# Fitting a minibinder to a putative pre-16S rRNA nuclease

A phenylalanine projects from a loop of this putative pre-16S rRNA nuclease from Chloroflexota, and the starting design, a helical minibinder of 68 residues, gathered its side chains around that ring. All structures and binding effects described here were computed, and none was measured.

Target sequence: MNQMSKSIIALDVGTKRIGIAISDTSQNFAFPRGSIERKNCINSIISLANTEDVEMILVGMPYLPSGEIGTQAKDIEQFTQELSENINIQIKTVDERMSTKEAIKKSEELPHVSKKIRRDKGALDSYAATVILQNYLDHIKS

Starting binder: SLSEEEKYRLYFLLILMNLKMKNKEKANEIFKKYGMKGMSFEEAEAIVDAMSEEKFEKLKKAFKELMQ

Structure prediction before any mutation:
């Protein structure tokens, strides 16, 4: 039995929608998984995590360039606390600035995490979550 | 036989592989037929454009594992 046989999901929490990505069970590659409505999302997240046998949930944190916590990051901190009160799966916040810093490393350049305008256009909101998850997977394997 | 989720992941990897190998027409055929959940063809191209050779090897390994 492969001891690394659980997936990780990543959430890109917007004001109206949450983008979702999920890893393979070997935690090497991130796959886009679509998005859900922010309203009443907790049960949908719980259901996904149980169905896919997820060991950890990542939540992207949009810190200000200075590293200070802005209004969006505070909203996501509150969301993360609410989720943690309803699920037994480990939740970890990841600094979205990490993906930018990783891309500045001289050998690789990663796609920029896109603006919230895509979150307002419907079901095409999995890209940011996929980038967040992939950057994390690459980091833990480095 | 593959589950619907496994088929989806397979087609996603196949699109990225064809893009990395400069087979854009083939990648677009697969994308038009199967689509991608919450990701555009242009966004998939951006992922591949930023993909190192090391990451491409991981992509090929993930594809092989799904085929088994």
């Amino acid at each position: 039995m492969n001891q690394m046989s659980k997936s990780i999901i990543a959430l890109d929490v917007g004001t109206k929608r949450i983008g979702i990505a999920i890893s393979d069970t070997s935690q090497n590659f991130a796959f886009p998984r679509g998005s859900i409505e922010r309203k009443n999302c907790i049960n949908s997240i719980i259901s996904l995590a149980n169905t896919e046998d997820v060991e950890m949930i990542l939540v992207g944190m949009p810190y200000l360039p200075s590293g200070e916590i802005g209004t969006q990051a505070k909203d996501i901190e509150q969301f993360t606390q609410e989720l943690s009160e309803n699920i037994n799966i480990q939740i970890k916040t990841v600094d979205e600035r990490m993906s930018t810093k990783e891309a500045i490393k001289k050998s690789e350049e990663l796609p920029h995490v896109s603006k919230k305008i895509r979150r307002d256009k419907g079901a095409l909101d999995s890209y940011a979550a996929t980038v967040i998850l992939q950057n994390y997977l690459d980091h833990i394997k480095s | 036989s593959l589950s619907e989720e496994e088929k989806y992941r397979l087609y996603f990897l196949l699109i990225l592989m064809n893009l990395k190998m400069k087979n854009k027409e083939k990648a677009n055929e697969i994308f038009k037929k199967y689509g991608m959940k919450g990701m555009s063809f242009e966004e998939a191209e951006a992922i591949v454009d930023a993909m190192s050779e090391e990451k491409f090897e991981k992509l090929k390994k993930a594809f092989k594992e799904l085929m088994q």

The phenylalanine was target F29. Binder helix 1 lay along it and the neighbouring strand, F31 to R33. A binder loop met target G34, S126 and Y127, helix 3 passed over target Y127, and helix 4 returned to F29. Each candidate was made from the best design so far, called the reference, and compared with it.

## Around target F29

The first candidate, A50L + K55Q, had lower predicted affinity. Binder A50, in helix 3, had made no lasting contact, whereas K55, in helix 4, had rested on target F29, hydrogen-bonded to the N28 backbone and formed a salt bridge with D138. Neutral glutamine cannot keep that charge pairing, a plausible cost, but the candidate could not be placed reliably and neither mutation was tested alone.

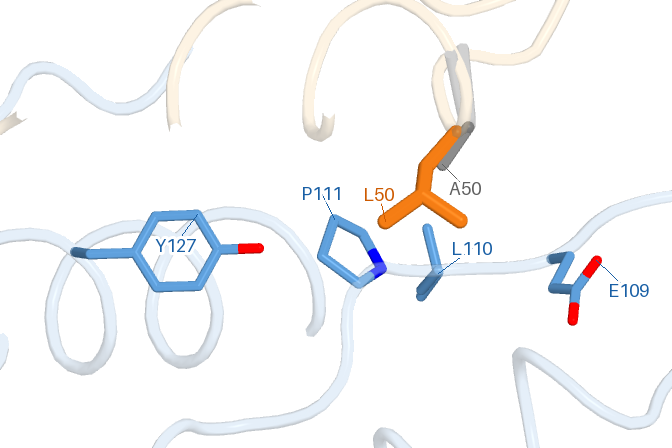
Binder A50L, overlaid on the reference pose, with the old side chain gray, the new one orange and target E109, L110, P111 and Y127 blue. Each close-up shows one of several predicted models, with close polar atoms joined by dashes; the description keeps to bonds found in a majority of the models.

L13F + A50K was predicted to diminish binding greatly. In helix 1, binder L13 had nestled against target F29 and F31. No dependable binding arrangement emerged after the change. A rigid phenylalanine may have crowded those rings, although the new charge at binder position 50 could also have been responsible.

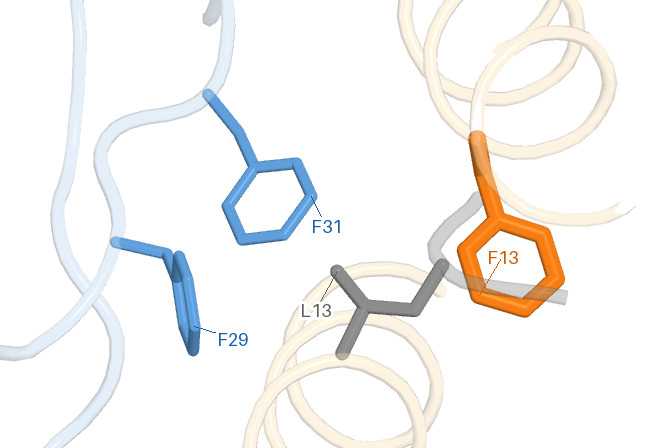
Binder L13F beside target F29 and F31.

With L16Y alone, predicted affinity was far lower. Binder L16, a helical turn beyond L13, had also leaned on target F29. The tyrosine candidate had no trustworthy pose, so it is only an inference that a larger ring with a polar tip fitted this hydrophobic spot poorly.

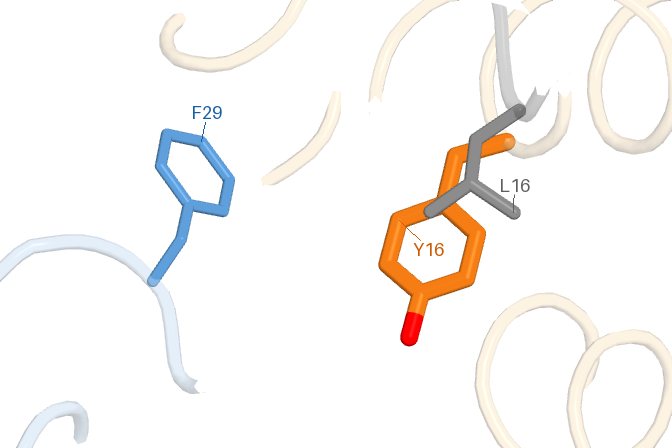
Binder L16Y next to target F29.

## The binder loop and helix 3

G38S was predicted to diminish binding. In the binder loop, G38 had formed backbone hydrogen bonds with target S126 and Y127, which serine merely grazed. Binder Y8 also lost its hydrogen bond to target P32, and binder K37 left target R33, although binder E65 gained a bond to target S26. Glycine, lacking a side chain, probably allowed a close backbone approach that serine could not.

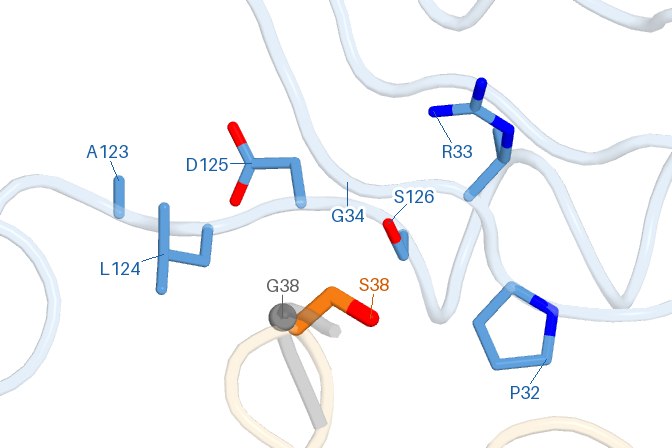
Binder G38S among target P32, G34, L124 and S126.

A46L was predicted to boost binding, and this candidate became the reference. The small alanine in helix 3 had only brushed target Y127. Leucine reached target K106, S107 and L110, while binder E42 gained contact with target H112. The longer side chain apparently filled unused space, where the hydrocarbon stem of a lysine could serve as a packing surface alongside the target's leucine.

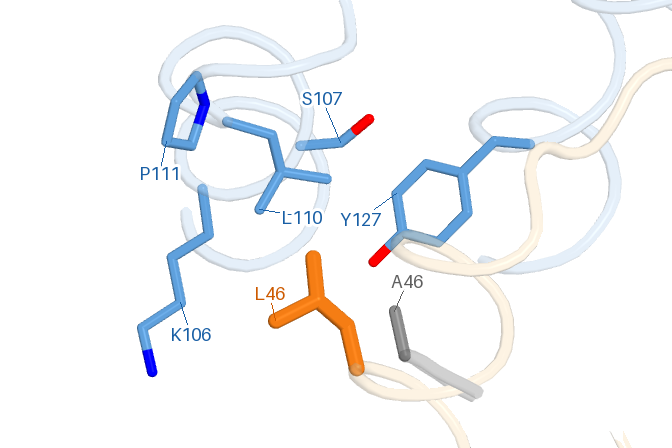
Binder A46L with target K106, S107, L110 and Y127.

For G38N, predicted affinity fell far below that of the new reference. There, the binder glycine had bonded to the backbone of target A123, S126 and Y127, but the asparagine candidate could not be positioned with confidence. Together with the serine result, this suggested that the loop needed either glycine's small size or its unusual freedom of backbone angles.

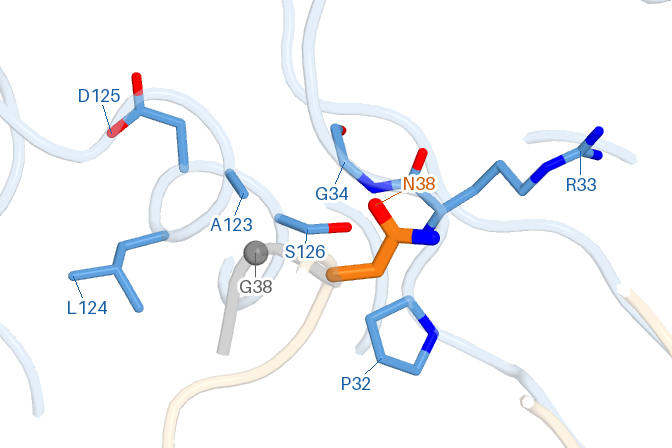
Binder G38N, overlaid on the reference pose, near target G34, A123 and S126.

L46E lowered predicted affinity, so leucine was retained. Glutamate exchanged the packing against target K106, S107 and L110 for a salt bridge with R118 and a hydrogen bond to Y127, and binder E42 lost touch with target H112. A charged group must shed water to form such bonds, which may explain why they did not repay the lost packing.

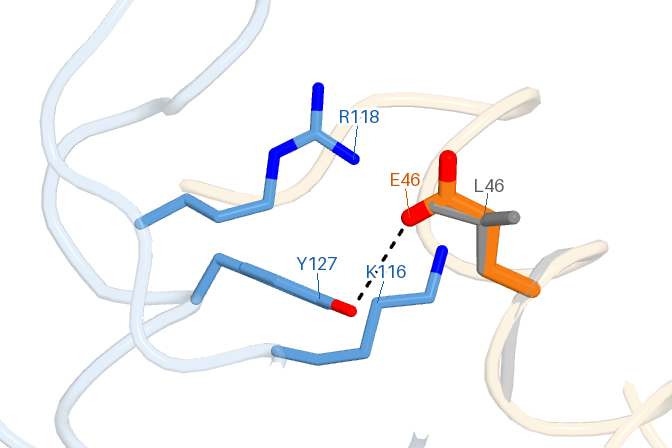
Binder L46E near target K116, R118 and Y127, with the reference overlaid on the candidate's pose.

The pair L46D + M51R was predicted to diminish binding sharply. It put charges in place of both the leucine facing target K106, S107 and L110 and the loop methionine lying against target F29. No reliable pose resulted. Aspartate may have shared glutamate's drawback at binder position 46, but its effect could not be separated from that of the arginine.

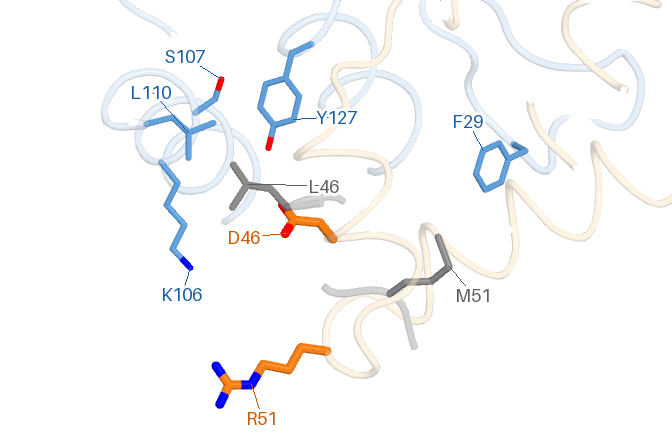
Binder L46D + M51R, overlaid on the reference pose, with target F29, K106, S107 and L110.

M39K gave much lower predicted affinity. Binder M39 had extended from the loop to sit among target P32, Y127 and T130, with its backbone bonded to A123. Lysine is similarly long and flexible, so the likely difficulty was burying its charge there, though the candidate's placement was too uncertain to show this.

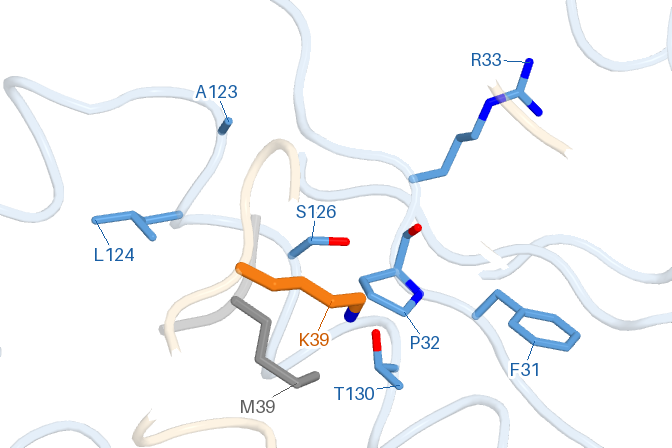
Binder M39K, overlaid on the reference pose, near target P32, A123 and T130.

## Helix 4 and target D138

With K55R, predicted affinity was higher, and the mutation joined A46L in the reference. Arginine kept the salt bridge to target D138 but traded lysine's contacts with N28 and F29 for packing against Q134 and a hydrogen bond to N135. Its broad guanidinium group seemed well suited to spanning these polar helix residues. Elsewhere, binder K58 settled against target N28 and binder L46 against target Y127, while binder R9 drew near the like-charged target R33.

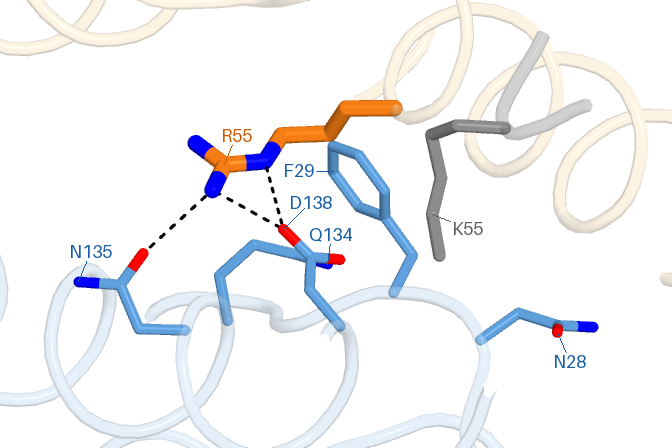
Binder K55R with target N28, F29, Q134, N135 and D138.

## Along the target strand and beside helix 3

F12Q + L13D was predicted to diminish binding severely. In helix 1, binder F12 had covered target F31 and P32, and binder L13 had touched target F29 and F31. The candidate found no convincing pose. Presumably an amide and a carboxylate made poor partners for this nonpolar patch, although their separate costs remained unknown.

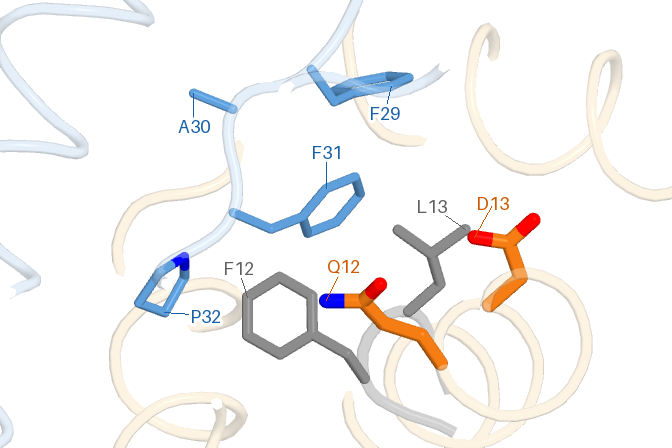
Binder F12Q + L13D facing target F29, A30, F31 and P32.

F12Y + K64L raised predicted affinity, and both mutations were carried forward. Tyrosine lay against target F31 and P32 just as phenylalanine had, and binder position 64, in helix 4, made no persistent contact before or after. Binder R9 was no longer close to target R33, perhaps easing repulsion. The contacts did not otherwise explain the gain or assign it to either mutation.

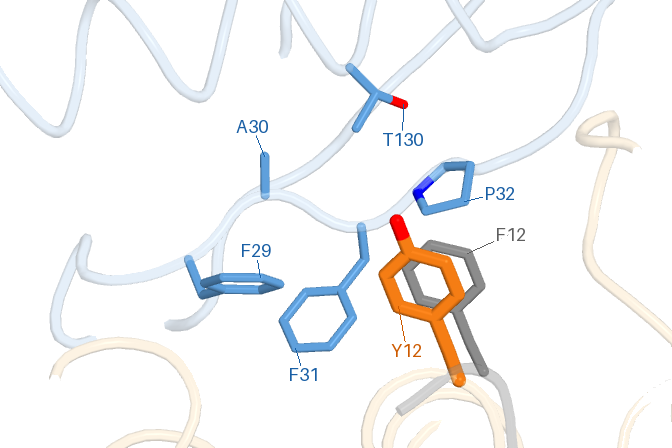
Binder F12Y beside target F29, F31, P32 and T130.

Predicted affinity was far lower for Y12Q + E42R. Binder Y12 had supplied the ring against target F31 and P32, while binder E42, in helix 3, had rested on target V113. The new contacts could not be established. Both candidates with glutamine at position 12 fared badly, consistent with a need for the ring, but each carried another mutation, here a charge reversal.

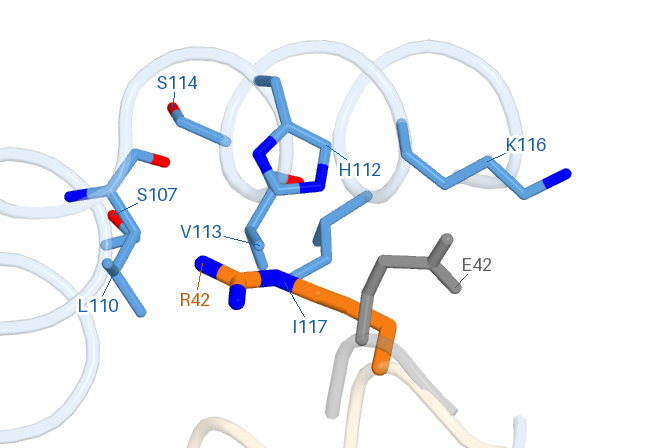
Binder E42R, overlaid on the reference pose, near target H112, V113, K116 and I117.

L13M left predicted affinity about the same, and the reference stood. Methionine kept contact with target F31, though not with F29. Binder position 13 therefore seemed able to accept another flexible, nonpolar side chain of similar volume.

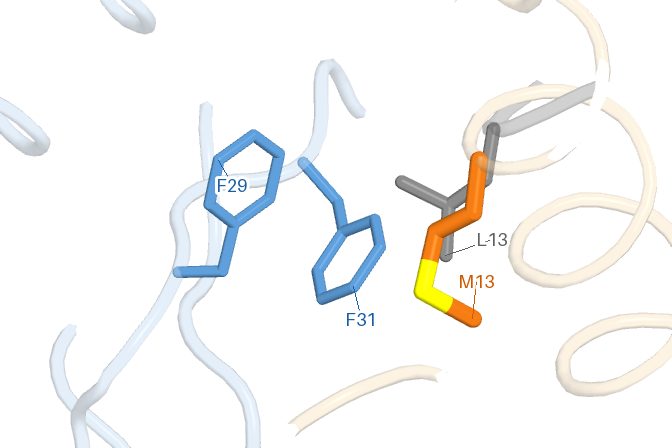
Binder L13M alongside target F29 and F31.

K37L made little difference to predicted binding and was not kept. Like lysine, leucine in this loop position lay against target R33 and used its backbone to bond with G34 and S126. The clash of positive charges with R33 disappeared, but so did the hydrogen bond from binder Y8 to target P32. This position probably contributed largely through its backbone, which both residues supplied.

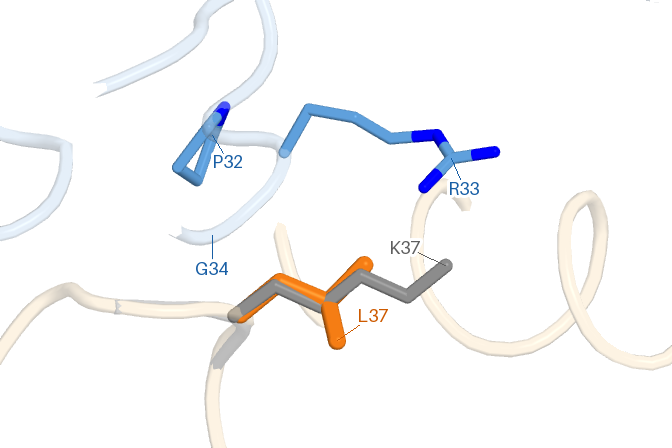
Binder K37L near target P32, R33 and G34.

E5Q + E42V was predicted to diminish binding greatly. In helix 1, binder E5 had formed a salt bridge with target R33. Glutamine instead hydrogen-bonded to target E52, which lost its salt bridge with binder R9, and binder L13 parted from target F29. Binder position 42 shifted from target V113 to K116 and A123, and the binder loop gained contacts with target G34 and A123. The broken charge pairs may have outweighed these additions, but neither mutation was isolated.

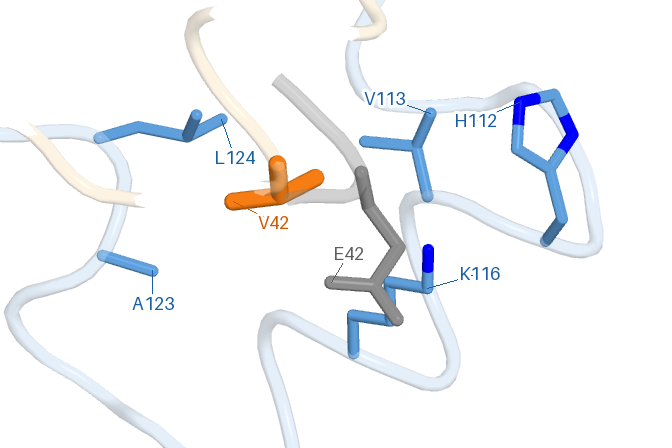
Binder E42V with target V113, K116 and A123.

## The whole interface

The best design carried F12Y + A46L + K55R + K64L. Its predicted affinity was far higher than that of the starting binder, and its interface was modelled with confidence.

Final binder: SLSEEEKYRLYYLLILMNLKMKNKEKANEIFKKYGMKGMSFEEAELIVDAMSEERFEKLKKAFLELMQ

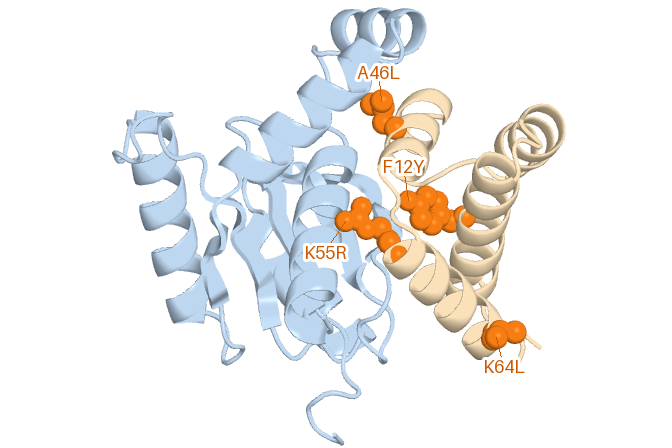
The final complex, with the target pale blue, the binder pale orange and side chains that differ from the start as orange spheres.

The predictions favored nonpolar cover for target F29, F31 and P32, supplied by an aromatic ring at binder position 12, leucine or methionine at 13, and L16, M39, M51 and L59. They also favored glycine at binder position 38 for close backbone bonding, whereas position 37 accepted lysine or leucine. The clearest individual gains came from binder L46, which finally lay against target K106, S107, V113, I117 and Y127, and binder R55, which spanned target Q134, N135 and D138. Salt bridges from binder E5 and R9 to target R33 and E52 appeared worth keeping.

In the binder, the predictions argued against serine or asparagine at 38, tyrosine at 16, lysine at 39 and an acidic residue at 46. Less certainly, because the evidence came from paired mutations, they disfavored glutamine at 5, 12 or 55 and a bulkier or charged side chain at 13.